# Substitutions in an antibody Fv against a Rieske domain-containing protein

The target is a Rieske domain-containing protein from Actinomycetes.

Target sequence: MSDTEEGWCALTDASEVEEDDVVCVNLRGHAYAVFNIGGDYYVTDDCCTHQEASLSEGYVQDDTVECPRHQGVFHIPTGKAMGPPLTRPLRVHQARVDHGKVWVRVSE

Starting Fv, with heavy (HC) and light (LC) chains each numbered sequentially: VH: QVQLVQSGAEVKKPGASVKVSCKAFGYTFTHYYIHWVRQAPGQGLEWVGWIKASSGDTNYAQKFQGRVTMTRDTSISTAYMELSRLRSDDTAVYYCARSSNTRHPMSIWGQGTMVTVSS VL: DIQMTQSPSSVSASVGDRVTIACRASESIRNYLNWYQQRPGKAPQLLIYAASKLRSGVPSRFSGSGSGTDFTLTINSLQPEDFATYYCQQSYSSTGTFGGGTKLEIK

Co-folded model of the target and the binder:
Amino acid sequence: MSDTEEGWCALTDASEVEEDDVVCVNLRGHAYAVFNIGGDYYVTDDCCTHQEASLSEGYVQDDTVECPRHQGVFHIPTGKAMGPPLTRPLRVHQARVDHGKVWVRVSE
Amino acid sequence: QVQLVQSGAEVKKPGASVKVSCKAFGYTFTHYYIHWVRQAPGQGLEWVGWIKASSGDTNYAQKFQGRVTMTRDTSISTAYMELSRLRSDDTAVYYCARSSNTRHPMSIWGQGTMVTVSS
Amino acid sequence: DIQMTQSPSSVSASVGDRVTIACRASESIRNYLNWYQQRPGKAPQLLIYAASKLRSGVPSRFSGSGSGTDFTLTINSLQPEDFATYYCQQSYSSTGTFGGGTKLEIK
Repeated sequence: MSDTEEGWCALTDASEVEEDDVVCVNLRGHAYAVFNIGGDYYVTDDCCTHQEASLSEGYVQDDTVECPRHQGVFHIPTGKAMGPPLTRPLRVHQARVDHGKVWVRVSE
Repeated sequence: QVQLVQSGAEVKKPGASVKVSCKAFGYTFTHYYIHWVRQAPGQGLEWVGWIKASSGDTNYAQKFQGRVTMTRDTSISTAYMELSRLRSDDTAVYYCARSSNTRHPMSIWGQGTMVTVSS
Repeated sequence: DIQMTQSPSSVSASVGDRVTIACRASESIRNYLNWYQQRPGKAPQLLIYAASKLRSGVPSRFSGSGSGTDFTLTINSLQPEDFATYYCQQSYSSTGTFGGGTKLEIK
């Protein structure tokens, strides 16, 4: 059951995501937010858990992103909701940088 | 290498229109916004508007409402700005610049396109 | 629209000097303030974002500070290549307005 054959899909070139910034990448019908935080890369769902808003349209500061709709804040490395109005964490996916690309681990 | 390359200089008469192009290289065009910023000779920078490359949504400075149209062609990674009913005070260098979204800075700029409006 | 006021409009200084440039917003923009450097005949280049964060490759003699409505760009130990015009720009609203610019002239 847990023996997953699948692993990693490439999302984008690492160089495409500027430091302290974010881009949206669609893969297999799912929108991902790809963050570059001080040279470390993180991948989350792009959709804010409070309201349907795009986190890639939000404001990245240090290791947080502020949702564009209502200014709710997530901690990017963990997905933690940093207070009201947010109550649910953001899904953070397994990600790595390899051969100059950002990869995400997808489940089948 | 990431860059924005703009079309060449234009000379126009008052009342004409001009269309400036901005071609993106080295990145995924649809991931970004393209801003247009102009600079009259000896003057400061003036924001004209932006276009979201993925959707074509636009936002224009109120000063240019009704005279500016921004479009893009995603198949050739190119953004366009058209300014109509030109006046002599539209003489400026017109820059394109990209940002990841409207809250982040304009991190990459084109080389500029001189538009001269003279009788 | 949010109005951005820069001062001074120009400044003359010697190599090695400390130079300070001010930018004021007509309403709070929190820390959504960016600084650009424009050398003569060139396109602007991003220098500082989020009021105080240096873009990669920008020398540490540049620093930014402020929040809300009042912001400062500081150049410590001015170098010849710093001869340029500097612009602040707010990205708090979707209209992205610029300050009027400050021309730095080296004596």

Every structure and outcome here reflects a computer prediction of the interface, not a laboratory measurement.

## Step 1: HC Y33N

HC Y33N, in CDR-H1, ranks far worse than the starting design. Tyr33 lies against target Glu57 and hydrogen-bonds to it, whereas the asparagine variant cannot be placed reliably on the target. Asparagine is also polar, but it probably lacks the reach and broad surface that tyrosine offers.

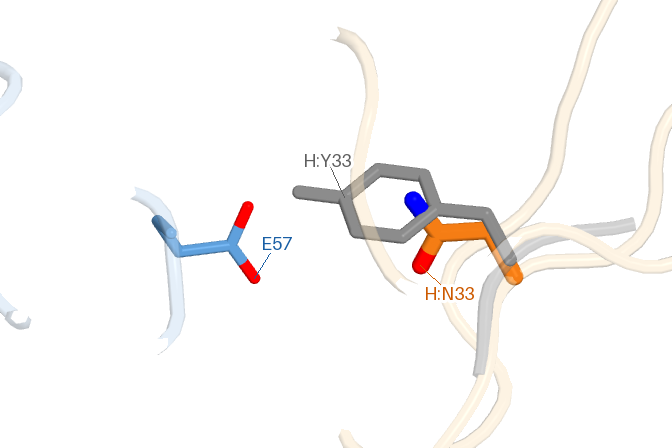
HC Y33N near target Glu57, with the old side chain in gray, the new one in orange and the target in blue. Throughout, dashed lines are the polar contacts of just the one model drawn; the discussion ignores those that don't recur across predictions.

## Step 2: HC R98K

At the base of CDR-H3, HC R98K is predicted to be deleterious. Lysine keeps the salt bridge that Arg98 makes with target Glu18, but elsewhere the backbone of LC Asn31 loses its hydrogen bond to target Tyr59. Charge alone seems insufficient, and the reach and flat shape of arginine's guanidinium group may matter too.

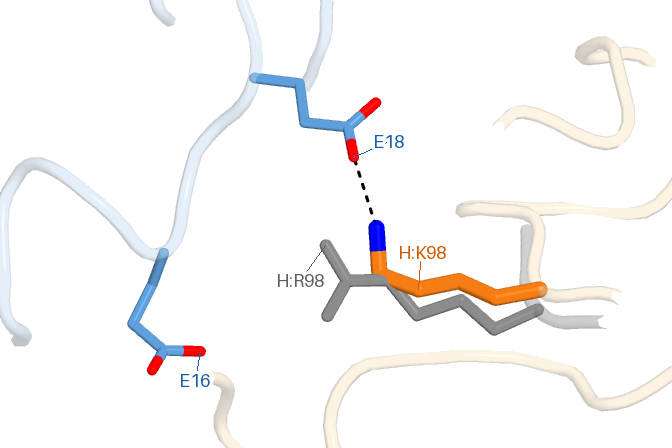
HC R98K with target Glu16 and Glu18.

## Step 3: HC R103L

The modelled interface improves with HC R103L in CDR-H3, and this variant becomes the running best. Arg103 rests against target Tyr59 without forming a salt bridge. Leucine keeps that contact and extends it to target Gly58, while HC His104 gains a hydrogen bond to the Gly58 backbone. A compact hydrophobic side chain plausibly suits a site where the charge has no partner.

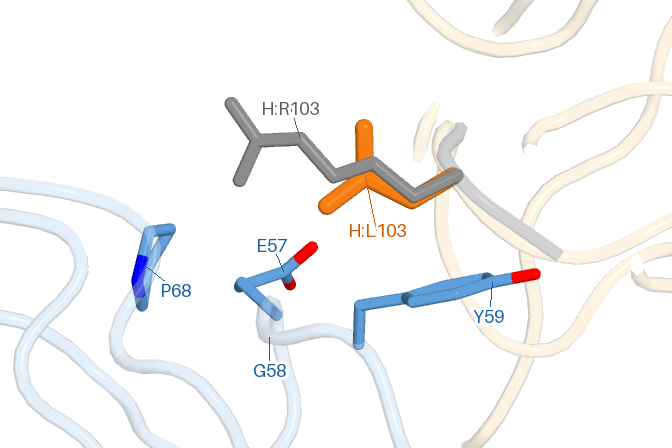
HC R103L beside target Glu57, Gly58, Tyr59 and Pro68.

## Step 4: LC K53E

LC K53E, in CDR-L2, is disfavored by the calculation. In the running best, Lys53 forms a salt bridge with target Asp62. Glutamate puts a negative charge beside that same carboxylate, so the likely cost is an attraction turned into a repulsion.

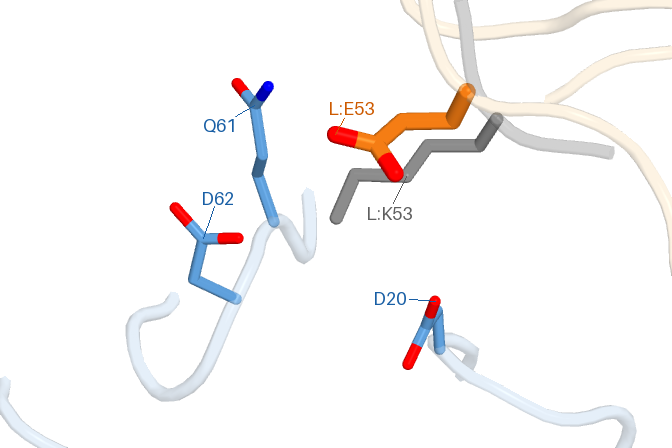
LC K53E with target Asp20, Gln61 and Asp62.

## Step 5: HC H104Q

HC H104Q, in CDR-H3, is predicted to be neutral and is not carried forward. His104 nestles against target Asp21, Tyr59 and Val60, hydrogen-bonding to Asp21 and to the backbone of Gly58 and Val60. Glutamine only leans on Asp21. The contacts do not explain why so much can be lost at no evident cost.

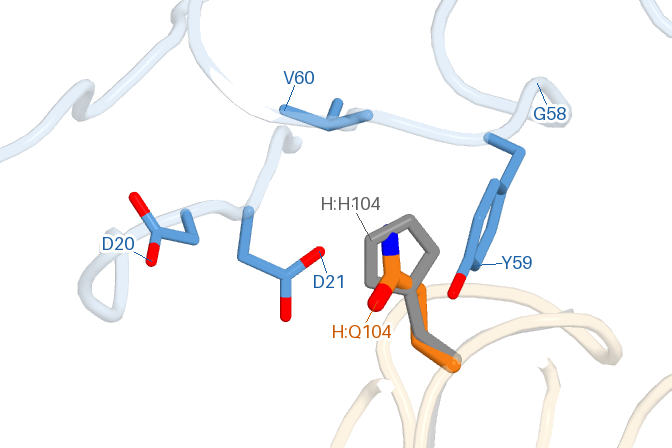
HC H104Q among target Asp20, Asp21, Gly58, Tyr59 and Val60.

## Step 6: HC N101Y

The predicted effect of HC N101Y, also in CDR-H3, is strongly negative. Asn101 touches target Glu57 and hydrogen-bonds to the backbone of the flanking Ser56 and Gly58. With tyrosine, the prediction finds no dependable arrangement of the complex. A small amide can approach a backbone closely, and a bulky ring probably cannot fit the same space.

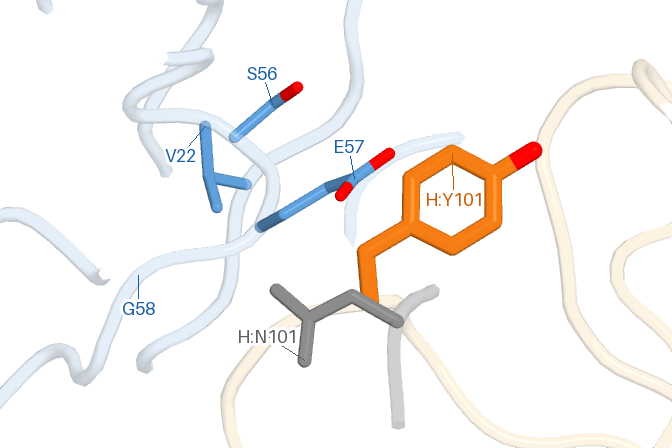
HC N101Y with target Val22, Ser56, Glu57 and Gly58.

## Step 7: HC S100F

With HC S100F, the modelled interface deteriorates sharply. This CDR-H3 serine hydrogen-bonds to target Asp21, and once it becomes phenylalanine, the position of the Fv is uncertain. The substitution removes a hydroxyl and adds a large ring, which may crowd the loop against the target.

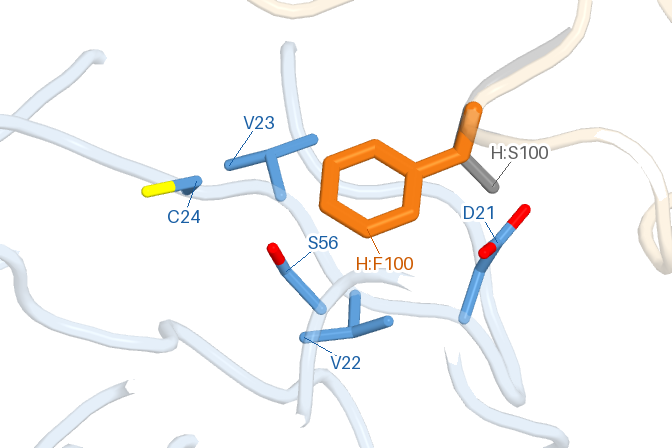
HC S100F, laid onto the earlier design's pose, with target Asp21, Val22, Val23, Cys24 and Ser56.

## Step 8: HC R98W

HC R98W ranks far below the running best. Tryptophan cannot reproduce arginine's salt bridge to target Glu18, and the variant yields no trustworthy binding geometry. Lost charge and a rigid, bulky ring at the base of CDR-H3 could both contribute.

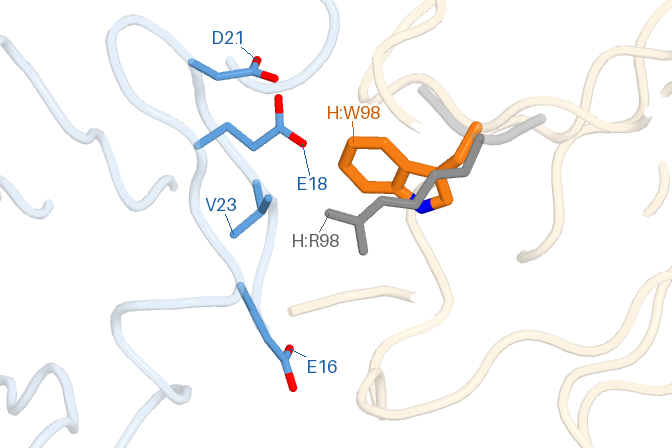
HC R98W near target Glu16, Glu18, Asp21 and Val23.

## Step 9: HC S100R

The calculation strongly disfavors HC S100R. In principle, arginine could replace serine's hydrogen bond to target Asp21 with a salt bridge, but no convincing complex emerges. Together with the phenylalanine result, this suggests there is too little room for a large side chain, even one of complementary charge.

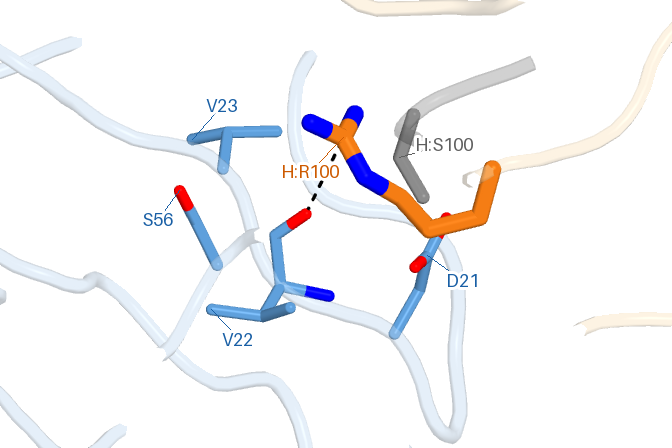
HC S100R with target Asp21, Val22, Val23 and Ser56.

## Step 10: HC S100P

HC S100P is predicted to be highly deleterious. Proline has no hydroxyl to offer target Asp21, and the model again cannot settle how the Fv sits. Bulk is a weaker explanation here. Proline restricts the backbone and removes its amide hydrogen, so it may distort CDR-H3.

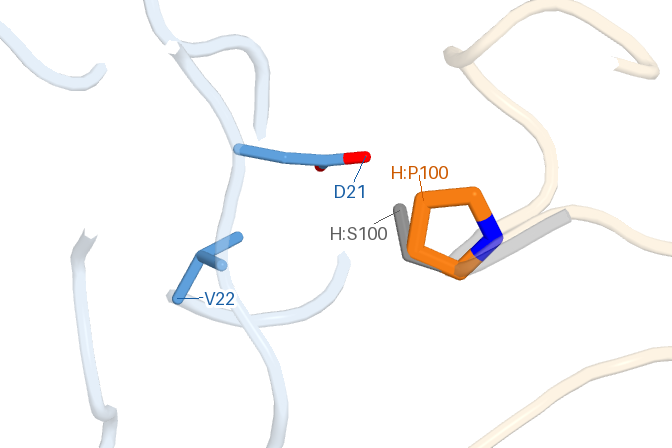
HC S100P beside target Asp21 and Val22.

## Step 11: HC R98Q

HC R98Q ranks worse than the running best. The salt bridge from Arg98 to target Glu18 disappears, and glutamine makes no lasting contact with the target. LC Arg55 now pairs with Glu18 and HC His31 meets target Val23, but these gains apparently do not make up for the arginine.

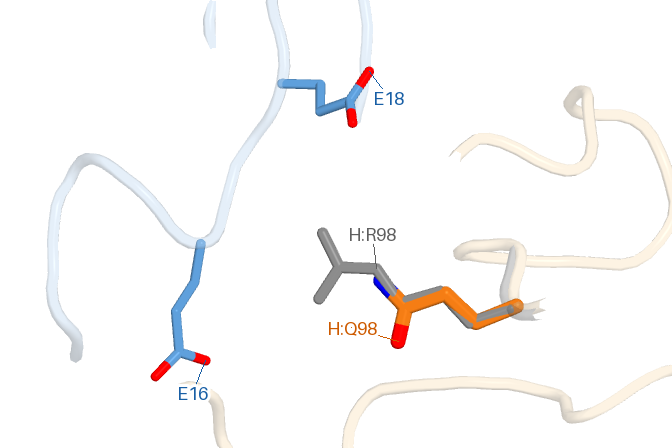
HC R98Q with target Glu16 and Glu18.

## Step 12: LC Y32W

LC Y32W, in CDR-L1, ranks about level with the running best, which stays unchanged. Tyr32 lies against target Tyr59 and hydrogen-bonds to target Glu66. Tryptophan touches both without that hydrogen bond, and HC His104 loses its bond to the backbone of target Gly58. The broader ring contact may offset these losses, or the bonds may contribute little.

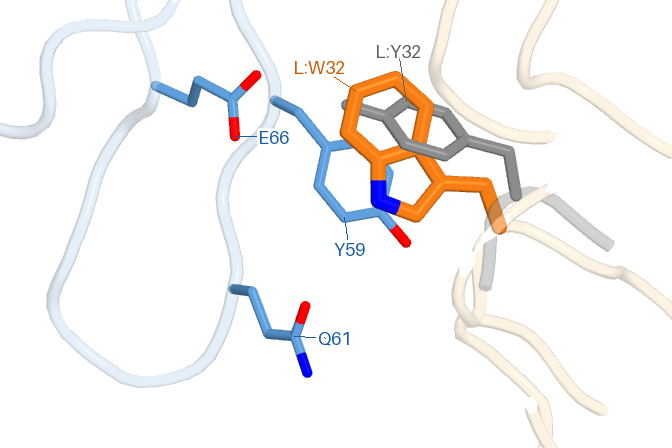
LC Y32W near target Tyr59, Gln61 and Glu66.

## Step 13: HC H104F

For HC H104F, the predicted effect is negative. Phenylalanine sits against target Asp20 and Asp21, giving up histidine's hydrogen bonds and its contact with target Tyr59 and Val60. Glutamine loses those too without penalty, so the likelier problem is a wholly nonpolar ring beside carboxylates, which prefer water or polar partners.

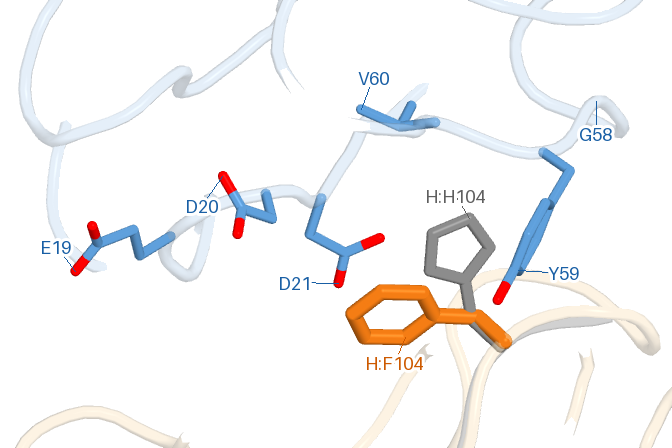
HC H104F among target Glu19, Asp20, Asp21, Gly58, Tyr59 and Val60.

## Step 14: LC N31R

The modelled interface deteriorates with LC N31R in CDR-L1. Asn31 hydrogen-bonds to target Gln61, whereas arginine only grazes Gln61 and nearby Tyr59. Although the target is acidic, the added charge finds no salt bridge, and a well-placed polar contact seems to be traded for very little.

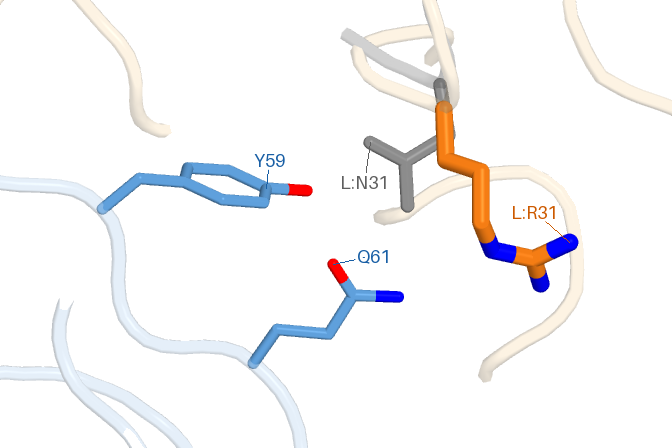
LC N31R with target Tyr59 and Gln61.

## Step 15: LC Y32I

LC Y32I is favored by the calculation and joins HC R103L in the running best. Isoleucine keeps tyrosine's contact with target Tyr59 and drops the hydrogen bond to target Glu66. As with tryptophan, that bond appears dispensable. A smaller, branched side chain may fit more comfortably, though no new contact accounts for the gain.

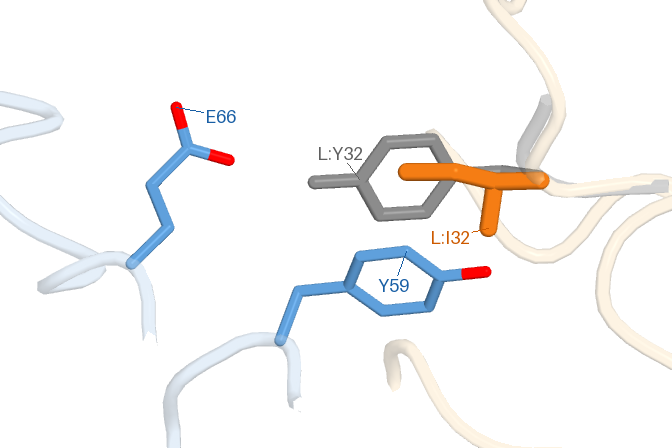
LC Y32I beside target Tyr59 and Glu66.

## Step 16: HC P105R

HC P105R, in CDR-H3, is predicted to be beneficial and is added to the running best. Pro105 has no persistent contact with the target, while arginine forms a salt bridge with target Glu18 and a hydrogen bond to the backbone of Glu19.

The Fv also shifts. HC His31 gains contact with target Val23, and HC Tyr32 settles against target Glu18 and hydrogen-bonds to its backbone. In exchange, HC Ser100 loses its bond to target Asp21, and HC Asn101 loses its bond to the target Ser56 backbone and its contact with Glu57. The new charge pair probably helps, although freeing the loop from proline may also count.

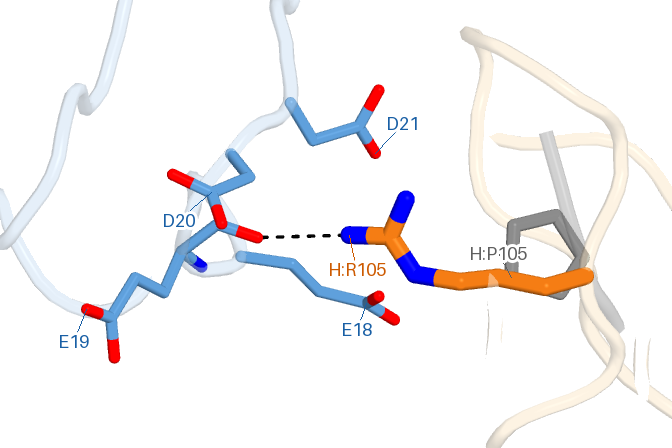
HC P105R with target Glu18, Glu19, Asp20 and Asp21.

## Step 17: HC R105Y

HC R105Y ranks worse, so the running best keeps arginine. Tyrosine preserves the hydrogen bond to the backbone of target Glu19 and rests on Glu18, but cannot form the salt bridge. The surrounding changes also reverse: HC Ser100 and Asn101 recover their contacts, while HC His31 and Tyr32 lose their new ones. This suggests that arginine itself matters, beyond the removal of proline.

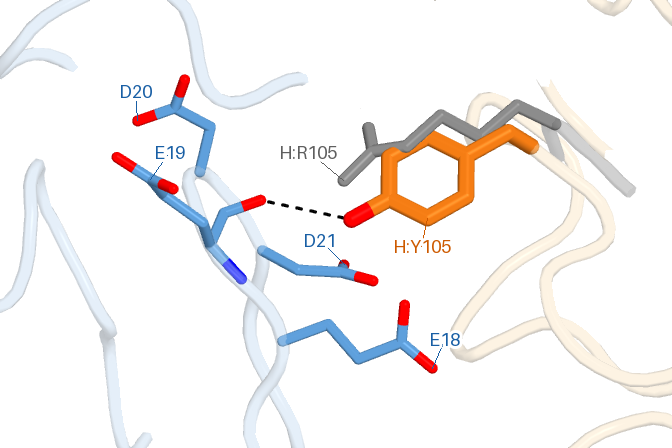
HC R105Y with target Glu18, Glu19, Asp20 and Asp21.

## The resulting design

The overall best is HC R103L + HC P105R + LC Y32I. It ranks far better than the starting design, and its interface is predicted with confidence.

Final sequences: VH: QVQLVQSGAEVKKPGASVKVSCKAFGYTFTHYYIHWVRQAPGQGLEWVGWIKASSGDTNYAQKFQGRVTMTRDTSISTAYMELSRLRSDDTAVYYCARSSNTLHRMSIWGQGTMVTVSS VL: DIQMTQSPSSVSASVGDRVTIACRASESIRNILNWYQQRPGKAPQLLIYAASKLRSGVPSRFSGSGSGTDFTLTINSLQPEDFATYYCQQSYSSTGTFGGGTKLEIK

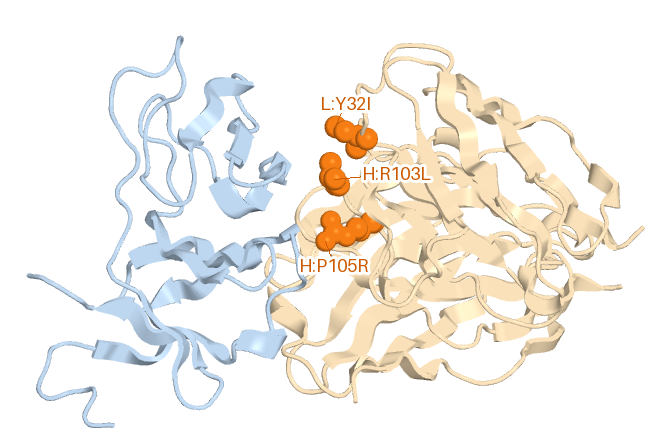
The whole final complex, with the target in pale blue, the Fv in pale orange and the side chains that differ from the start as orange spheres.

## What this target wants from a binder

The predictions favor positive charges placed where they can pair with the target's acidic residues. In the final model, HC Arg98 and Arg105 converge on target Glu18, HC Lys52 pairs with target Glu57, LC Arg30 with target Glu66, and LC Lys53 with target Asp62. Arginine outranks every alternative tried at HC 98 and 105, including lysine at 98.

Hydrogen bonds surround these pairs. HC Thr28, His31 and Tyr32 engage target Glu16, HC Ser107 meets target Glu18, and LC Tyr49 meets target Asp20, though none of these binder positions is varied here. HC Tyr33, against target Glu57, is strongly preferred to asparagine. Near target Tyr59, the calculation favors medium-sized hydrophobic side chains, leucine at HC 103 and isoleucine at LC 32, although only the leucine keeps a steady contact in the final model.

Within CDR-H3, the predictions favor small polar residues, serine at HC 100 and asparagine at HC 101, and either histidine or glutamine at HC 104. Fit may matter more here than any particular bond. In the final model, HC Asn101 bonds to target Asp21 and Val22, and it is HC Thr102, rather than His104, that engages target Asp21, Gly58 and Val60.

The changes to avoid, by these predictions, are bulky replacements at HC 98, 100 or 101, proline at HC 100, a nonpolar ring at HC 104, a negative charge facing target Asp62, and an arginine that displaces a hydrogen bond without gaining an acidic partner, as at LC 31.